The target is an acyl carrier protein from Bacillaceae, with the sequence MINQEKKDHILSLIAEIADIQKDDIKDESTFEEIGMDSLMALELAVRIEREFEVFIQEEELMNLRKVEDVFLFVEQGGFID

The starting binder is a nanobody, numbered sequentially along its chain, with the sequence QVQLVESGGGLVQAGGSLRLSCAASGFTFSEDPMHWYRQAPGKEREWVAAITARTGKTHYADSVKGRFTISRDNAKNTVYLQMNSLKPEDTAVYYCNVRAIDYDGEPGSYWGQGTQVTVSA

The predicted pose of the binder on its target:
């Protein structure tokens, strides 16, 4: 399970990039539902790689479609393990 | 604008070594992980190795573990791939890749033009 501090940080990044309130984001929210387009998702990927010291391969980007996907990816440490 | 330029490819016999370089510009090199990919003729591009910016943590595809070493030199804005114990199966065009935000604030995934590595039996 990803800890609450990391989860809150990820939610803050998403809220900032999508210009929405953090409280409006649910774990099961899709990027489409919260108005995150492909450019915003790419920005999120850059920020996630920086903040959590993880790697996102190009094919993995296409698999990140909802908020909880990001939580799981960061919990796994990307492809590190 | 972000630019990546690979060099160091060539023809080498199996068992030999090559060192690839990727010179980077147009973004803050010290902040973003760097990746190497490769693409053999008629095959899909495959991920090879990556290195994080701050801690220098590395990760490798199973096919190259123990033979290839990725490193970075932030003072020279350059990432390297040391390739040892080369096999004919390593023959490919090698690309470096970064996801970065350019100086205008635009995020992107950026690729070099590639450098050819050919390993003969």
């Amino acid at each position: 399970m990803i800890n609450q501090e990391k989860k809150d940080h990820i939610l803050s990044l998403i809220a900032e990039i999508a210009d929405i309130q953090k409280d409006d984001i649910k774990d099961e929210s899709t990027f489409e539902e919260i108005g995150m387009d492909s450019l915003m998702a790419l920005e999120l990927a850059v920020r996630i790689e920086r903040e959590f010291e993880v790697f996102i391969q190009e094919e993995e980007l296409m698999n990140l479609r909802k908020v909880e996907d990001v939580f799981l990816f960061v919990e796994q440490g990307g492809f590190i393990d | 604008q972000v630019q990546l330029v690979e060099s160091g490819g060539g023809l080498v016999q199996a068992g030999g070594s090559l060192r690839l370089s990727c010179a980077a510009s147009g973004f803050t090199f010290s902040e973003d992980p760097m990746h190497w990919y490769r693409q053999a003729p008629g095959k899909e591009r495959e991920w090879v190795a990556a290195i994080t910016a701050r801690t220098g943590k590395t990760h490798y595809a199973d096919s190259v573990k123990g033979r290839f070493t990725i490193s970075r030199d932030n003072a020279k804005n350059t990432v390297y791939l040391q390739m040892n114990s080369l096999k004919p199966e390593d023959t490919a065009v090698y690309y470096c890749n970064v996801r970065a935000i350019d100086y205008d604030g635009e995020p992107g995934s950026y690729w070099g033009q590639g450098t050819q590595v050919t390993v003969s039996a």

The site on the target has a helical part, where hydrophobic L39, L42, A45, V46 and L61 lie among charged E43, R47, E49, R50 and E58, and a loop running from E53 through F55 to Q57. The nanobody's CDR3 lies against the helical part, CDR2 meets E53 and F55, and CDR1 reaches E49, R50 and F55. All structures and binding outcomes here are computer predictions, with nothing measured. Each step mutates the best design so far, called the reference, and is compared with it.

The first step is I101Y, in CDR3, where the isoleucine rests on the target's V46. The mutant is predicted to bind better and becomes the reference. Tyrosine keeps V46, extends along E43, R47 and R50, and hydrogen bonds to E43. It probably suits this spot because its ring can cover the hydrocarbon stems of charged side chains while its hydroxyl meets a carboxylate.

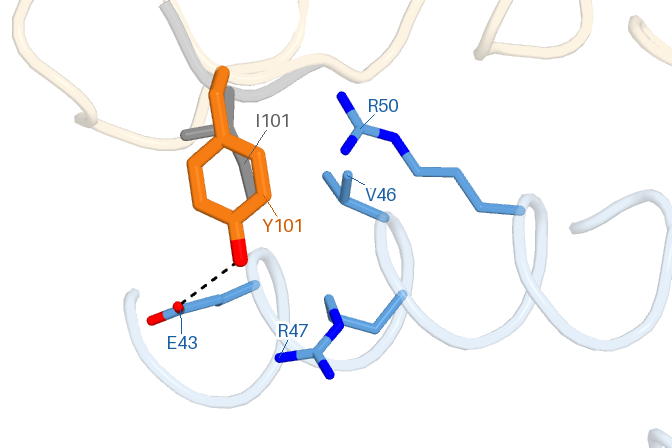
I101Y beside the target's E43, V46, R47 and R50, with the old side chain gray, the new one orange and target residues blue. These views use one predicted model apiece and draw its polar contacts as dashes; the description keeps to bonds found in a majority of the models.

Next comes R99M, also in CDR3. The arginine lies against the target's L42 and I56, forms salt bridges with E49 and E58, and hydrogen bonds to the I56 backbone. A stronger binder is expected, and M99 is carried forward. Methionine gives up those polar bonds and settles among L42, A45, E49 and I56. This hollow is largely hydrophobic, so the salt bridges may not have repaid the cost of taking arginine's charge out of water.

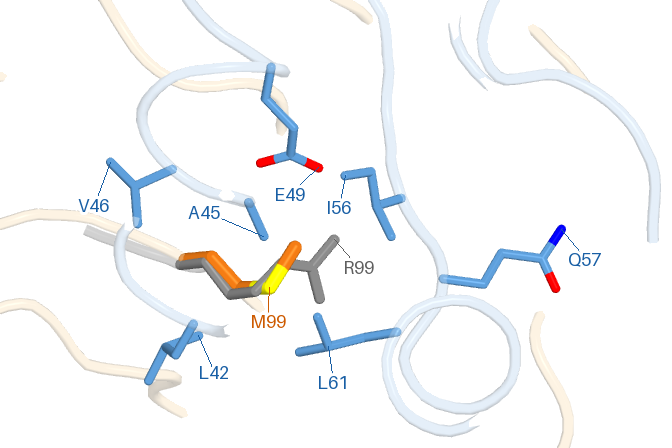
R99M among the target's L42, A45, E49 and I56.

Y101W replaces the tyrosine that bonds to the target's E43 and covers V46, R47 and R50. Predicted binding is far worse, so tyrosine stays. Tryptophan still touches V46, R47 and R50 but loses E43 entirely. A larger ring is apparently no substitute for a well-placed hydroxyl and the fit that goes with it.

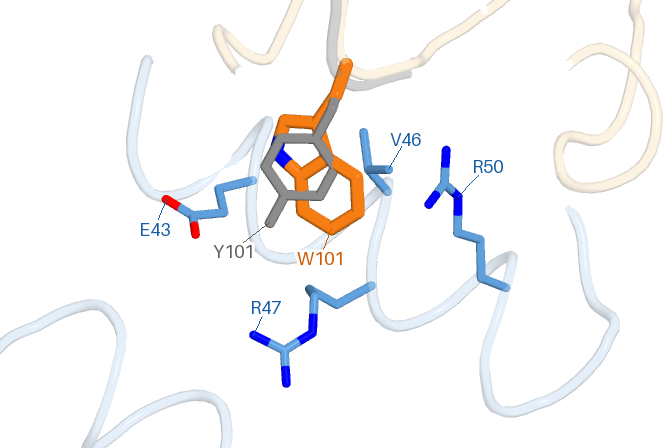
Y101W with the target's E43, V46, R47 and R50.

M99V and P107V change two CDR3 residues together: the methionine in the hollow and a proline that sits on the target's L39 and E43. The pair is predicted to bind worse and is dropped. V99 touches L42 and V46 but no longer A45, E49 or I56, while V107 adds L42 to the proline's contacts. The binder's Y101 also slips off R47 and R50. Valine may be too short for the hollow, though the loss of proline's rigidity could matter as well.

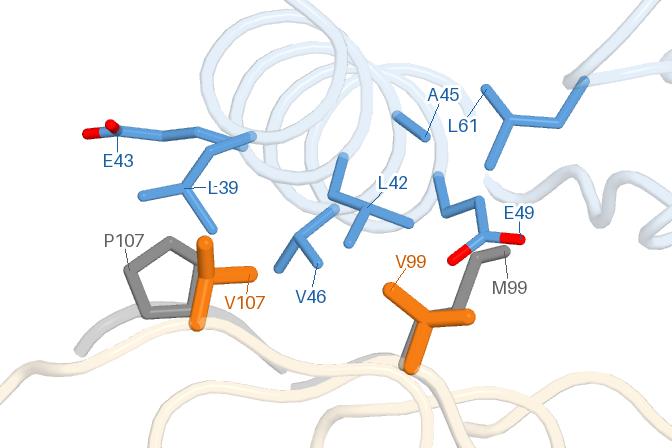
M99V and P107V near the target's L39, L42, E43 and V46.

In CDR1, P33F alters a proline that lies against the target's E49. This mutant is expected to be a much weaker binder. Phenylalanine reaches E53, V54 and F55 as well as E49, but the binder's T52 loses its hold on E53, and R54 stops packing there. The ring seems to gain its contacts by crowding CDR2.

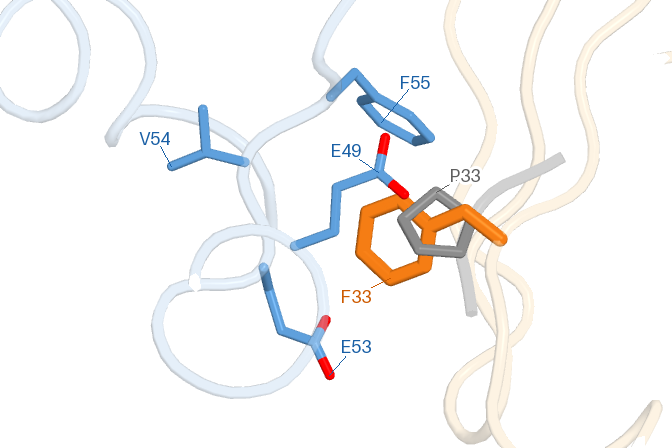
P33F with the target's E49, E53, V54 and F55.

R54G removes a CDR2 side chain that leans on the target's E53 and forms a salt bridge with it, while the residue's backbone supplies a hydrogen bond. The design is predicted to bind about as well as the reference, which keeps its place. Glycine retains only the backbone bond. The salt bridge therefore seems to add little, as is common for ion pairs exposed to water.

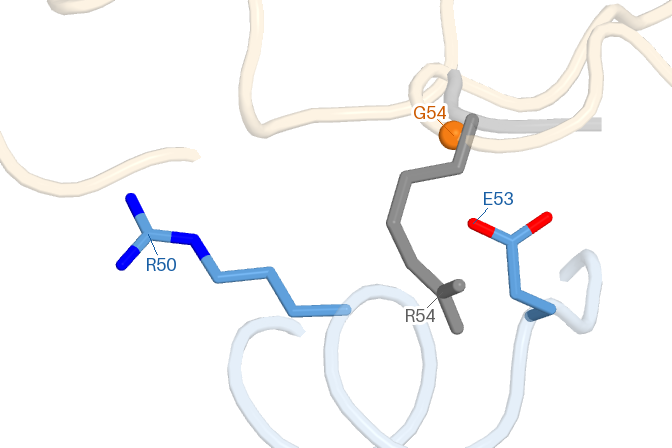
R54G near the target's R50 and E53.

P107Y changes the proline on the target's L39 and E43, this time alone. The prediction is for far worse binding. Tyrosine keeps both contacts and adds a hydrogen bond to E43, yet elsewhere the binder's H35 loses its bond to E49 and Y37 its packing on E58. Trading a compact, rigid residue for a bulky one may shift how the nanobody sits.

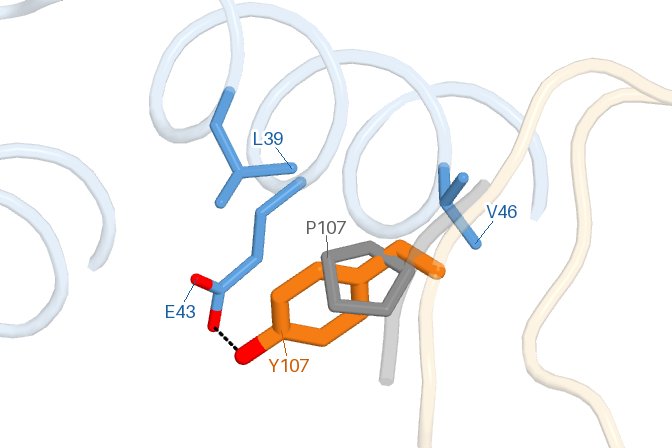
P107Y beside the target's L39, E43 and V46.

The neighboring mutation G108D affects a glycine that only grazes the target's L42. The result is expected to be a weaker binder. Aspartate makes no more contact than glycine, so the local contacts offer little explanation. A negative charge may be unwelcome near this acidic target, or the loop may need glycine's backbone freedom.

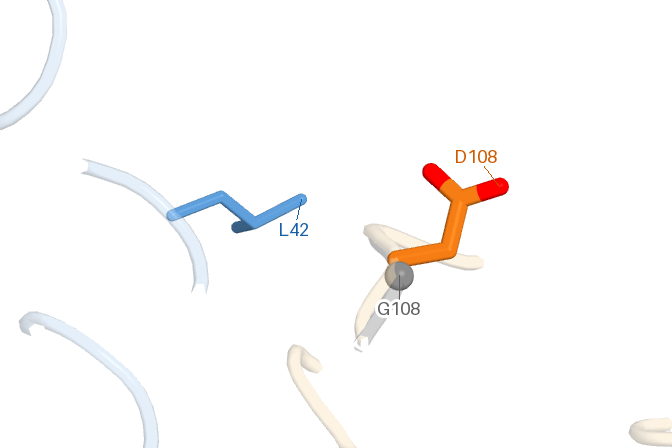
G108D near the target's L42.

R54H returns to the arginine paired with the target's E53. Predicted binding is essentially unchanged, and arginine is retained. Histidine keeps the backbone bond and the packing but not the salt bridge. As with glycine, this suggests that the side chain here matters little.

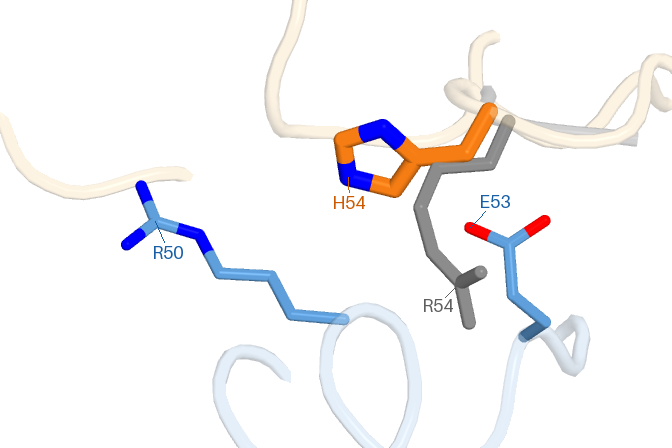
R54H near the target's R50 and E53.

M99I and S109R together replace the methionine among the target's L42, A45, E49 and I56 and a CDR3 serine that just brushes L42. This design is predicted to bind worse. Isoleucine gains V46 but loses I56, and the arginine only skims L42, E58, L61 and M62, forming no salt bridge. A branched side chain may fit the hollow less well, but the two effects cannot be separated.

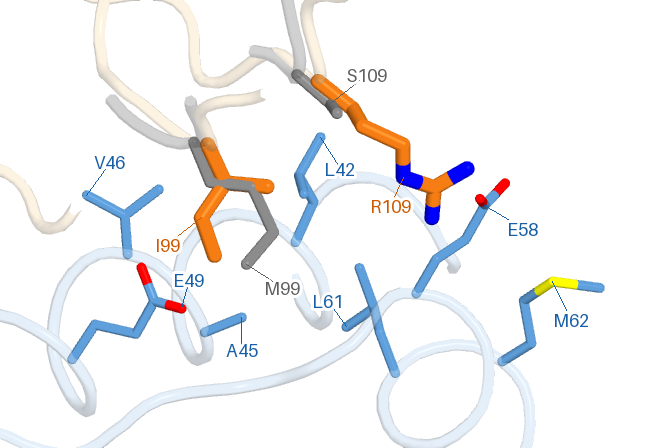
M99I and S109R with the target's L42, V46, I56's neighbor in the site E58, and L61.

In CDR2, H59M replaces a histidine that rests on the target's F55 and F79 and hydrogen bonds to the F79 backbone. The mutant is expected to be neither stronger nor weaker as a binder, and it is not kept. Methionine touches both rings without the hydrogen bond, which thus appears dispensable.

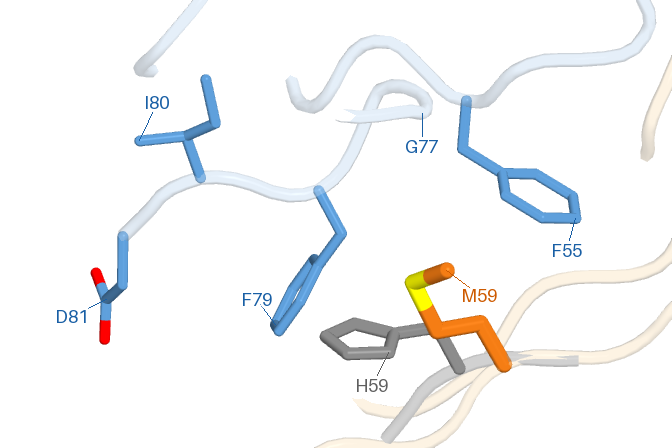
H59M beside the target's F55 and F79.

M99F and S109E again alter the methionine in the hollow and the serine at the edge of the target's L42. Worse binding is predicted. Phenylalanine touches L42, V46, E49 and L61 but misses A45 and I56, while the new glutamate presses against the like charge of the target's E58. Poor fit, repulsion or both could be responsible.

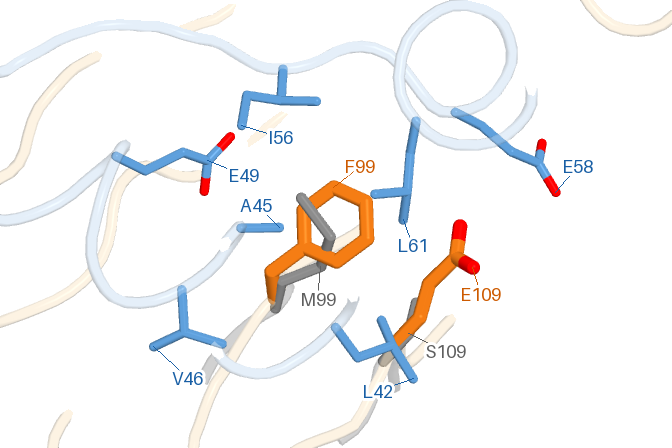
M99F and S109E among the target's L42, V46, E49, E58 and L61.

T52S and H59D are made together in CDR2. The threonine hydrogen bonds to the target's E53 and touches both E53 and F55, and the histidine contacts F55 and F79. The double mutant is predicted to bind better and becomes the reference. Each new residue keeps only F55, but the binder's K57 now lies against F55 and bonds to the E53 backbone, and T55 packs against E53. Smaller side chains may let the loop settle closer, although neither mutation can be credited alone.

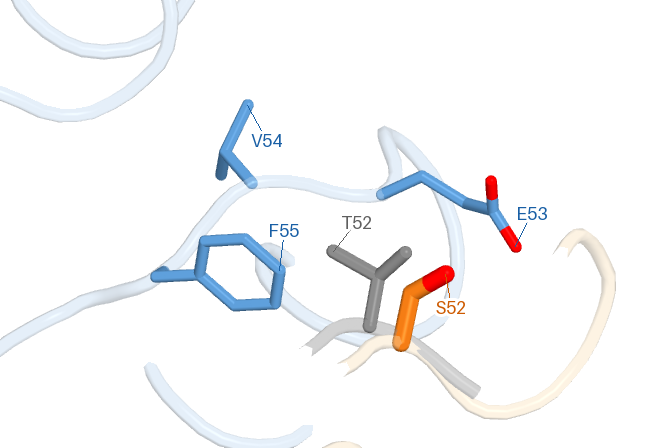
T52S beside the target's E53, V54 and F55.

S52I enlarges the serine that now rests on the target's F55. A weaker binder is expected, and serine stays. Isoleucine touches E53, V54 and F55, but the backbones of the binder's R54 and T55 both lose their hydrogen bonds to E53. The added bulk probably props the loop away from the target.

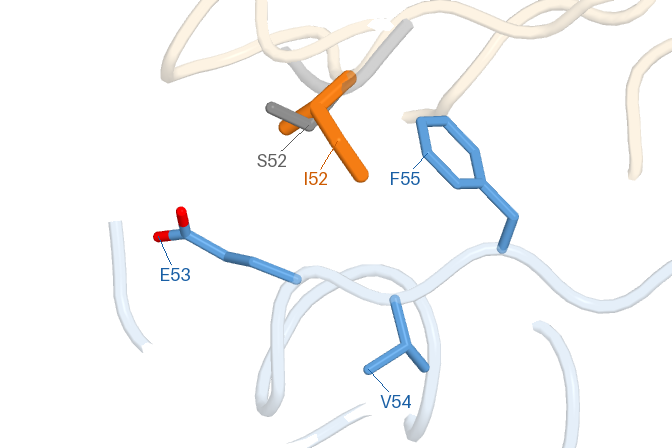
S52I with the target's E53, V54 and F55.

D102S changes a CDR3 aspartate that has no lasting contact with the target. The mutant is predicted to bind much like the reference and is set aside. Serine makes no steady contact either, so removing a negative charge this far from the surface seems to matter little.

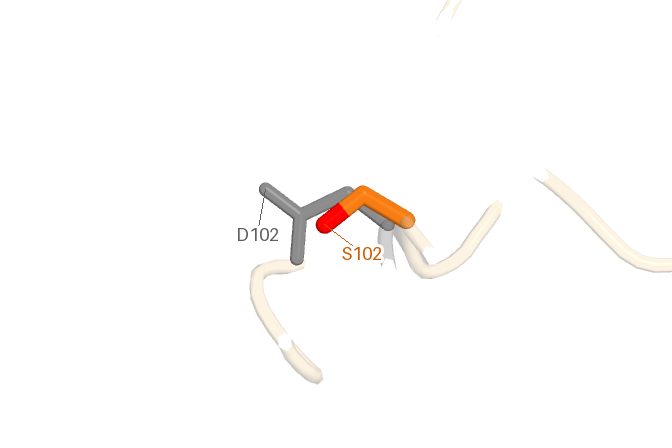
D102S, with no target residue close enough to be drawn.

S52A takes the hydroxyl from the serine against the target's F55. Expected binding strength stays about level, and the reference stands. Alanine touches both E53 and F55. Taken with the isoleucine result, this suggests that small size counts for more at position 52 than a hydroxyl does.

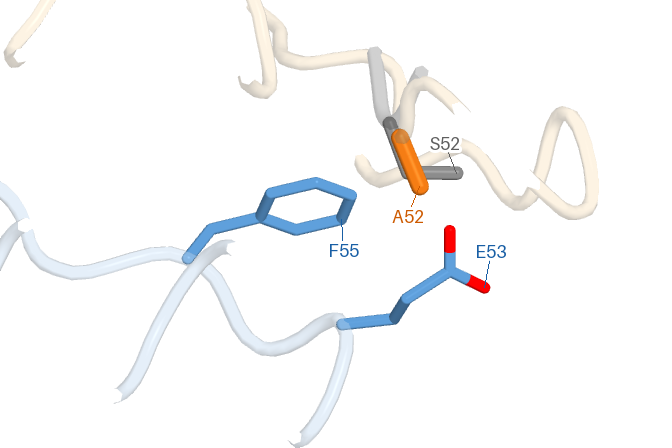
S52A beside the target's E53 and F55.

The best design overall carries T52S, H59D, R99M and I101Y. It has a confidently modelled interface and is predicted to bind far better than the starting nanobody.

Its sequence is QVQLVESGGGLVQAGGSLRLSCAASGFTFSEDPMHWYRQAPGKEREWVAAISARTGKTDYADSVKGRFTISRDNAKNTVYLQMNSLKPEDTAVYYCNVMAYDYDGEPGSYWGQGTQVTVSA

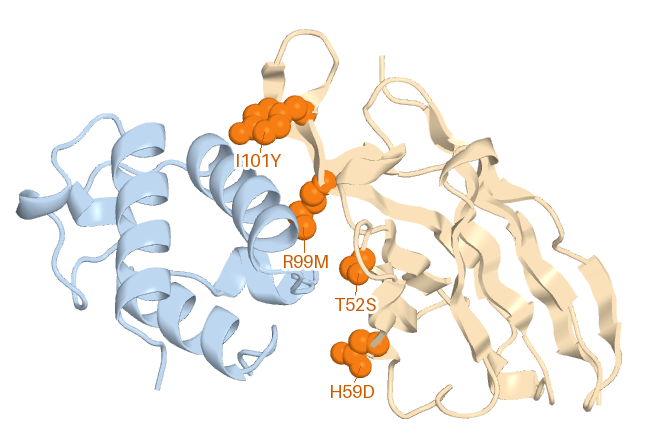
The whole final complex, with the target pale blue, the binder pale orange and the side chains that differ from the start as orange spheres.

On the helical part of this target, the predictions favor a flexible, unbranched hydrophobic side chain at binder position 99, where methionine reaches the target's L42, A45 and I56. Valine, isoleucine and phenylalanine all fare worse there, though each is tested only alongside a second mutation. Position 101 is best served by tyrosine, which covers the target's V46, R47 and R50 and bonds to E43. Proline at 107 and glycine at 108 are best left in place.

At the target's loop, the predictions favor a small residue at binder position 52, with serine introduced alongside D59, and a CDR2 close enough for backbone hydrogen bonds to E53 and packing around F55. The binder's E31 and D32 pair with the target's R50, and its framework meets Q57 and E58, although these positions are not varied. Positions 54 and 102 tolerate the changes tried. The things to avoid are bulk at 33, 52 and 107, tryptophan at 101, and probably acidic residues at 108 and 109. Across the site, a close fit appears to count for more than added contacts or salt bridges.